Q: A tryptophan in a loop near the chain's end marks this site on a type II toxin-antitoxin HicA family toxin from unclassified Actinomycetes. The binder is a nanobody, numbered sequentially rather than by an antibody scheme.

Target: MKRRDLIHKLIRAAKLIDGSAIGIDTRGKHDKLLYKDLRVPIPRHHEISVGTTRAIFQAFEGHFGKDWWRND

Starting binder: EVQLVESGGGLVQPGGSLRLSCTASGMISRLNIMGWYRQAPGNQRELAATIYGKGTTRYADSVKGRFTISRDKNTVYLQMNSLKPEDTAVYYCHLEQLGEYGTLTDYWGQGTQVTVSS

Predicted complex (target, then binder):
């Protein structure tokens, strides 16, 4: 999944649920996604692996719901 | 692709109660929010209440403590108590969801009239 598309999906999910934003902290060894108390590492690569993409989405399940990124 | 069917509006005296319901059908994403917006004549449509999941709710300040939103799967309810003339509006069911490609899509019901008058 492209890094940009992954981030946009998270931004839209946060906006939908409570109008909150997703921040990005680029200070340090890894970029981190910021949402409320949540701090989630994200690779700087243009393309994010399927496994890493799922791990990032799963980190948001406490706020967004189980399997929130799936359509069914 | 998503249809919303509302019911439960009507005429009621101040202090009375009404219960609105809305059923969503079609292709509904796991990540969605259902709720109620209202529009009085000459005003913009405004949020009344939303519900996400089993009970994450938001209310407009003007309805807190009087309105209760609840949800059973794809049916959302709005219990409206202690109604005031200021609550007179067309109430619209709303569903917003995150689509397959990460696009937010809005769906609206036809609206149901609520009139609070002595």
């Amino acid at each position: 999944m492209k890094r940009r598309d992954l981030i946009h999906k998270l931004i839209r999910a946060a906006k939908l649920i409570d109008g909150s934003a997703i921040g990005i902290d680029t200070r340090g060894k890894h970029d981190k996604l910021l949402y409320k108390d949540l701090r989630v590492p994200i690779p700087r690569h243009h393309e994010i692996s399927v496994g890493t993409t799922r791990a990032i989405f799963q980190a948001f399940e406490g706020h967004f719901g189980k399997d929130w990124w799936r359509n069914d | 692709e998503v249809q919303l069917v509302e019911s439960g509006g009507g005429l009621v005296q101040p202090g009375g109660s009404l219960r609105l319901s809305c059923t969503a059908s079609g292709m509904i994403s796991r990540l969605n929010i259902m709720g109620w917006y209202r529009q009085a004549p000459g005003n913009q449509r405004e949020l009344a209440a939303t519900i996400y999941g089993k009970g994450t709710t938001r209310y407009a300040d003007s309805v807190k403590g009087r309105f209760t939103i609840s949800r059973d799967k794809n049916t959302v309810y709005l219990q409206m108590n202690s109604l005031k003339p200021e609550d007179t509006a067309v109430y619209y069911c709303h569903l917003e969801q995150l689509g397959e490609y990460g696009t937010l899509t809005d769906y609206w019901g036809q609206g149901t009239q609520v009139t609070v008058s002595s």

What kind of evidence is there?

A: Every structure and binding outcome here is computed, not measured. Each design is compared with the template, the best binder so far.

Q: Would the binder bind better or worse after changing I to V at position 33 and Y to R at position 101?

A: Better, by prediction, so this becomes the template. The starting binder has no reliable placement, whereas now V33 in CDR1 rests against target L16, a hydrophobic helix residue. R101 in CDR3 makes no lasting contact, but either change could be responsible.

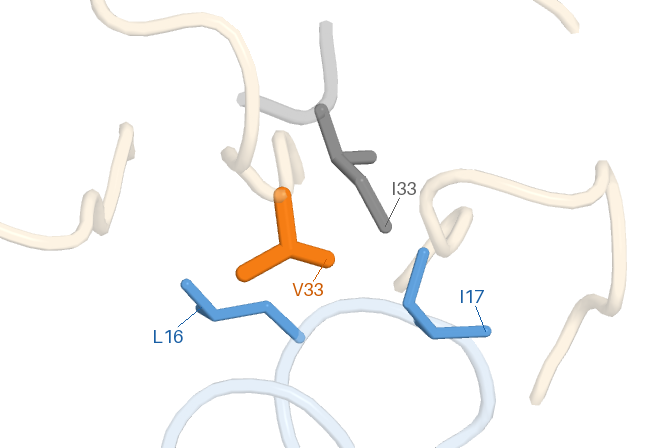
I to V at position 33 beside target L16 and I17, with the old side chain gray, the new one orange and the target blue. The close-ups each come from a single predicted structure, whose polar contacts are dashed; the text follows the consensus of the predictions, so the two can differ.

Q: Does a design with R to S at position 30, L to F at 31, G to N at 53 and T to N at 103 retain, exceed or fall short of the template's binding?

A: It is predicted to fall short, and cannot be placed reliably. In the template, R30 forms a salt bridge with target D72, L31 packs against target A13, I17 and W68, and G53 makes backbone hydrogen bonds with target L16 and I17. Losing the charge or crowding those contacts may hurt.

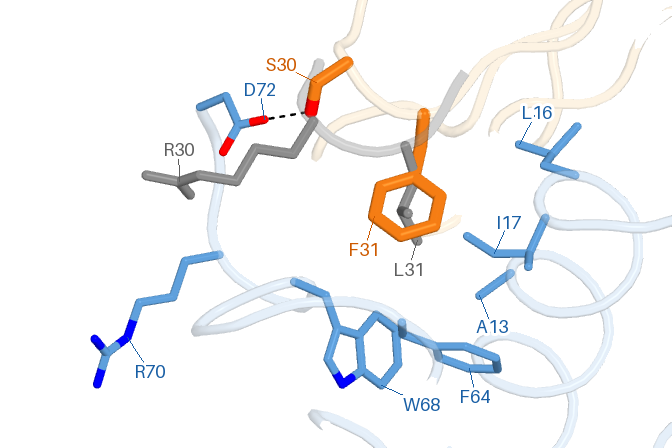
L to F at position 31 and R to S at 30, with target A13, I17, W68 and D72.

Q: Do V to T at position 33, Y to F at 52, E to D at 100 and L to W at 104 improve or worsen binding?

A: They worsen predicted binding greatly, leaving no dependable pose. Threonine puts a hydroxyl where valine meets target L16, and tryptophan may be too large for L104's place against target R12, K15 and L16.

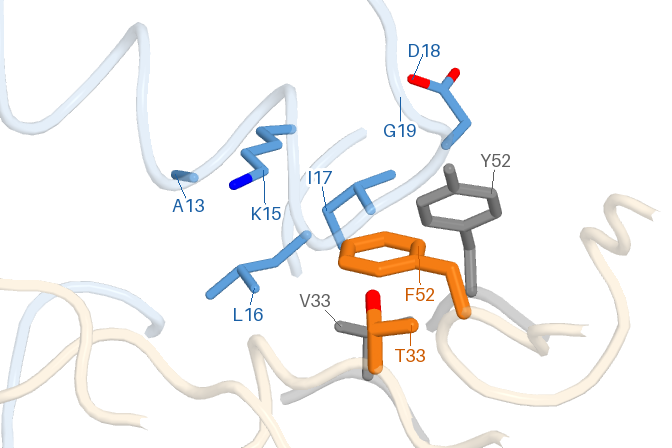
Y to F at position 52 and V to T at 33, overlaid on the template's pose near target L16 through G19.

Q: Is N to M at position 32 with G to I at 99 an upgrade?

A: No, it's a predicted downgrade. Position 32 only grazes target L16 either way. G99's backbone hydrogen bond to target N71 dwindles to a faint touch, perhaps because branched isoleucine restricts the loop's shape.

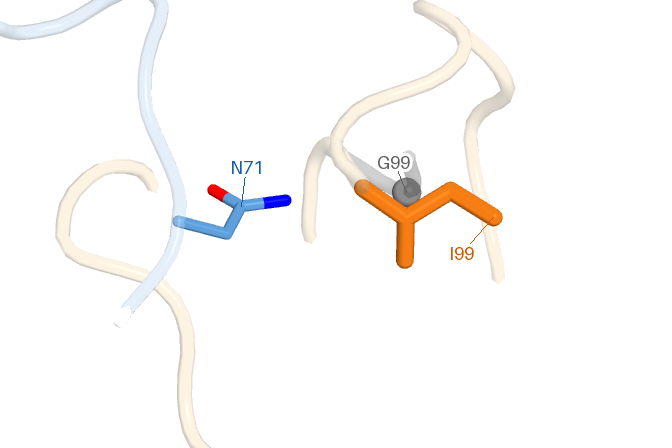
G to I at position 99 beside target N71.

Q: Would binding be better or worse after K to T at position 54 and L to Y at 104?

A: Worse, the model suggests, with no clear placement. The template's K54 packs against target I17 and H63 and hydrogen-bonds to their backbones. Threonine may lack that reach, or tyrosine may fit poorly in L104's spot on the helix.

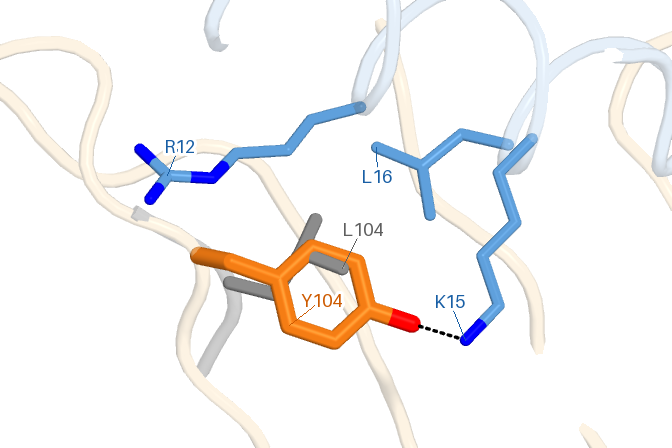
L to Y at position 104, with target R12, K15 and L16.

Q: Does L to T at position 98 retain, exceed or fall short of the template's binding?

A: It falls far short in the prediction. L98 lies against target K9 and R12, whose long carbon stems offer nonpolar surface beneath their charges. This change alone leaves the pose uncertain, suggesting that small, polar threonine cannot replace that packing.

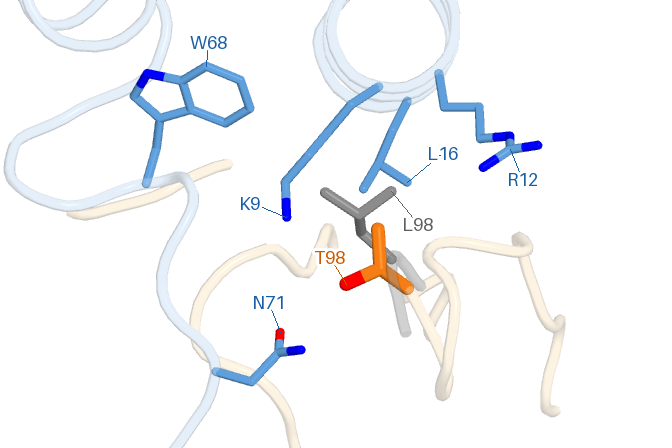
L to T at position 98, with target K9, R12 and W68.

Q: Do S to L at position 29, G to Q at 53, L to I at 98 and L to F at 104 improve or worsen binding?

A: They are expected to worsen it. L29 gains packing on target N71, and I98 meets target R12, A13 and L16 but leaves K9. Q53 loses the backbone bond to target I17, and F104 keeps target R12 while dropping K15 and L16. Those losses may outweigh the gains.

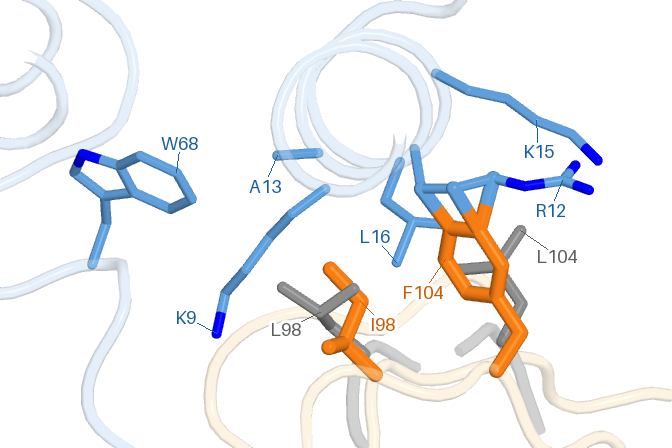
L to I at position 98 and L to F at 104, with target K9, R12, K15 and L16.

Q: Is it an upgrade to change V to F at position 33, E to Y at 96, and L to W at both 98 and 104?

A: No, it's a large computed downgrade, without a trustworthy pose. The template's residues all lie against the target helix spanning K9 to L16, where bulky rings probably lack room. Tyrosine also cannot keep E96's salt bridge with target K15.

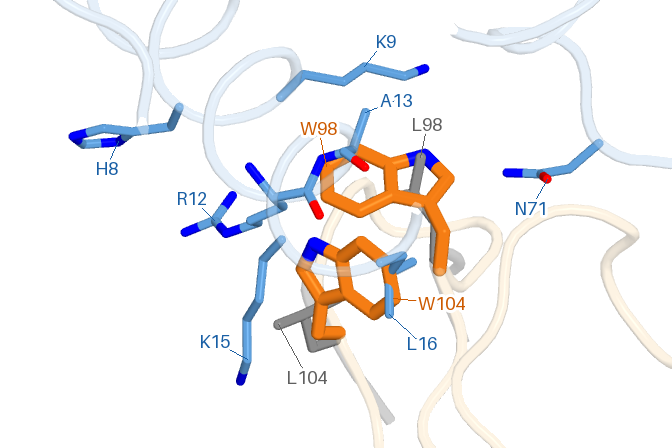
L to W at positions 98 and 104, overlaid on the template's pose near target K9, R12 and L16.

Q: Would binding be better or worse after S to N at position 29, R to K at 30, Y to G at 52 and K to L at 54?

A: Better, as modelled, and all four changes enter the template. N29 packs against target N71, and K30 pairs with target D67 where arginine pairs with D72. L54 lies on target H63 and G65, without lysine's hydrogen bonds.

G52 gives up tyrosine's packing on target I17, D18 and G19, possibly making room for others: V33 now reaches target I17, R58 target D18, and L31 target F64. G53's backbone bond to target L16 and E96's salt bridge disappear. No single change can take the credit.

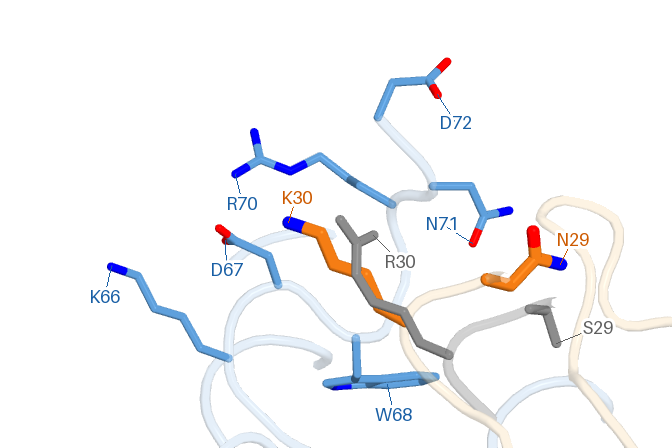
R to K at position 30 and S to N at 29, with target D67, N71 and D72.

Q: With L to P at position 31, L to S at 54, T to S at 56 and E to Y at 100, does the design match, exceed or fall short of the template?

A: Its predicted binding falls far short, and its placement is unresolved. Proline and serine probably cannot supply the leucines' packing, notably L31's against target A13, I17, F64 and W68. E100's hydrogen bonds with target K9 and N71 are also at risk.

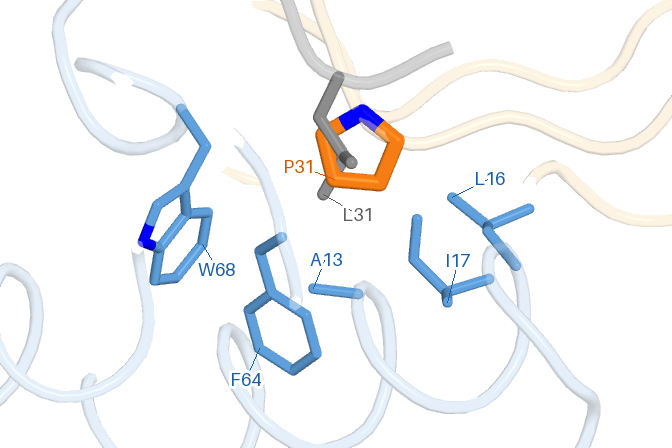
L to P at position 31, with target A13, I17, F64 and W68.

Q: Does T to D at position 103 improve or worsen binding?

A: It improves predicted binding and is carried forward. Both residues merely brush target R12, and E100 loses packing on target N71, so the contacts don't explain the gain. Longer-range attraction between aspartate and that arginine is one possibility.

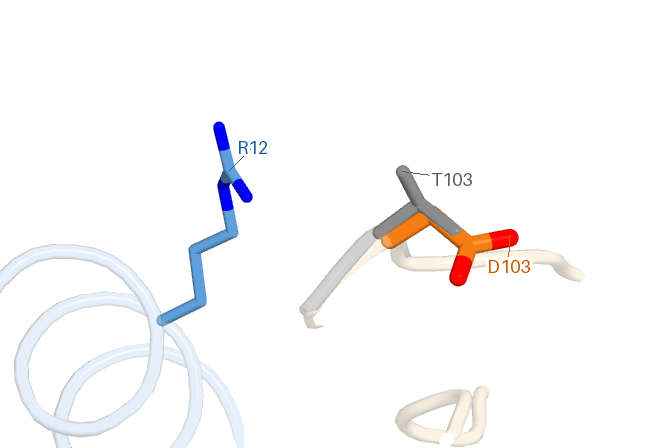
T to D at position 103 beside target R12.

Q: Is G to P at position 53 an upgrade?

A: No, it's a steep predicted downgrade. Glycine has no stable contact in this template, while proline packs against target I17. Yet despite added packing by L54 and L98, L31 loses target I17 and F64, and K30 loses its backbone bond to target N71. A stiffer CDR2 may unseat CDR1.

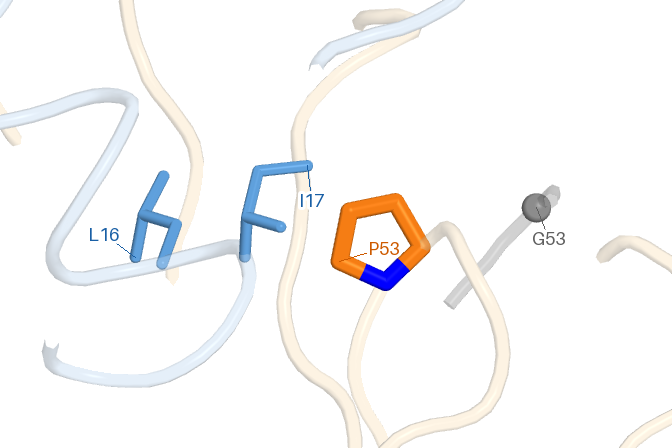
G to P at position 53 beside target L16 and I17.

Q: Would binding be better or worse after E to P at position 100?

A: Worse, according to the model. The backbone bond to target K9 survives, but packing on target R70 and the bond to target N71's backbone vanish, plausibly because proline lacks glutamate's reach and polar tip. Binder K30, V33 and L54 lose contacts too.

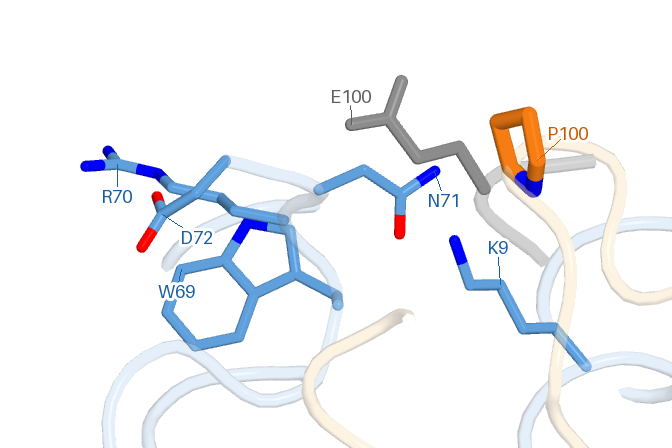
E to P at position 100, with target K9, R70 and N71.

Q: Does a design with L to R at position 54, T to I at 56, R to K at 58 and E to L at 96 retain, exceed or fall short of the template's binding?

A: It is computed to fall short. R54 hydrogen-bonds to the backbone of target G62 and H63, I56 packs against target I17 and D18, and L96 keeps target L16. However, K58 loses target D18, L31 loses target F64 and V33 loses target I17, which may cost more than the new contacts return.

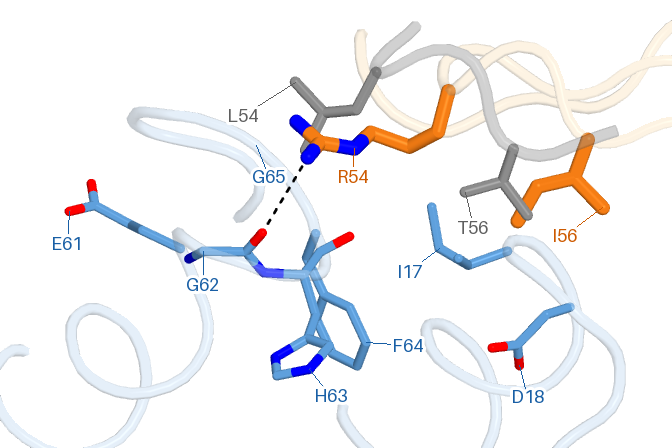
L to R at position 54 and T to I at 56, with target I17, D18, G62 and H63.

Q: Do L to I at position 31 and T to L at 56 improve or worsen binding?

A: They worsen it sharply in the prediction. The binder shifts, neither new residue holds a contact, and K30, V33 and L54 lose packing. Since T56 only skims the target, the likelier cause is that isoleucine, branching nearer the backbone, fits L31's hydrophobic patch poorly.

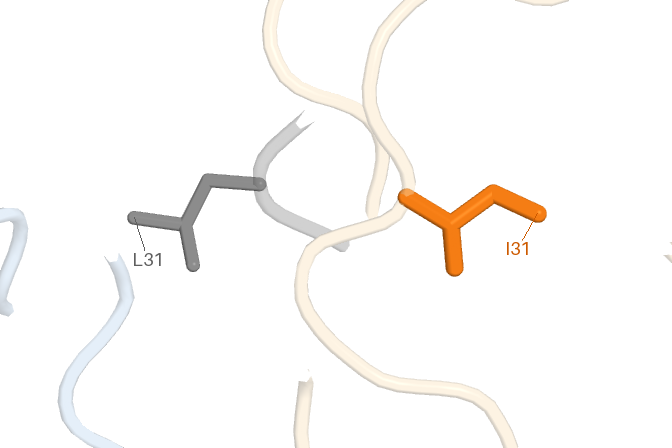
L to I at position 31, with the template overlaid on the new pose.

Q: Is it an upgrade to change N to S at position 29, L to R at 31, G to P at 102 and D to V at 103?

A: No, it's a major predicted downgrade, with no convincing pose. Arginine brings charge to L31's hydrophobic patch, proline may disturb G102's backbone bond to target R12, and valine removes the nearby negative charge. Any of these could contribute.

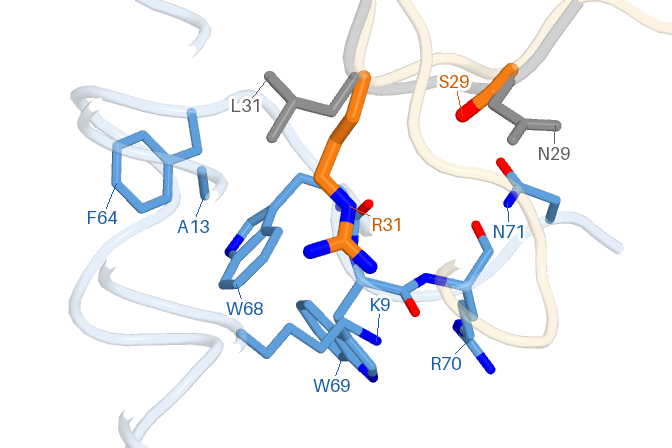
L to R at position 31 and N to S at 29, overlaid on the template's pose near target F64, W68 and N71.

Q: Which design is best overall?

A: The template completed by T to D at position 103, which also carries N29, K30, V33, G52, L54 and R101. It is predicted to bind far better than the start, with moderate confidence in its interface.

Final binder: EVQLVESGGGLVQPGGSLRLSCTASGMINKLNVMGWYRQAPGNQRELAATIGGLGTTRYADSVKGRFTISRDKNTVYLQMNSLKPEDTAVYYCHLEQLGERGDLTDYWGQGTQVTVSS

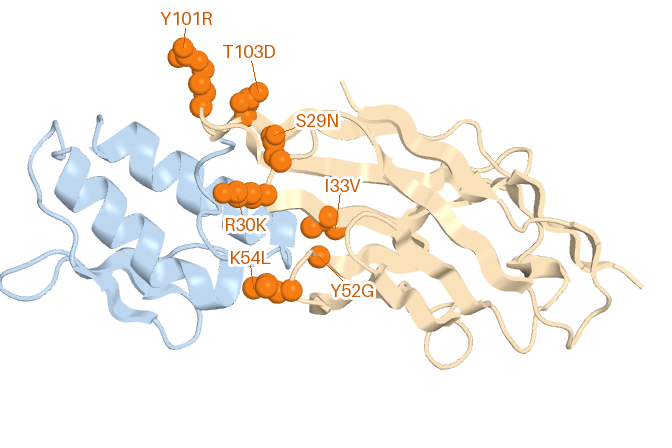
The final complex, with the target pale blue, the binder pale orange and the changed side chains as orange spheres.

Q: What does this target want from a binder?

A: The predictions favor modestly sized aliphatic side chains at the center: L31 against target A13, I17, F64 and W68, V33 against target L16 and I17, L98 against target K9, A13 and W68, and L104 against target R12 and L16. L54 extends the packing to target H63 and G65.

At the rim they favor complementary polar groups: K30 pairing with target D67 and D72, N29 and E100 meeting target N71, and aspartate at 103 near target R12. Glycine stays at binder positions 53, 99 and 102, probably to suit the loops' shapes.

The clearest things to avoid are threonine at 98 and proline at 53 or 100. With less certainty, because other changes accompany them, the predictions also disfavor replacing L31 or putting aromatic rings at 104.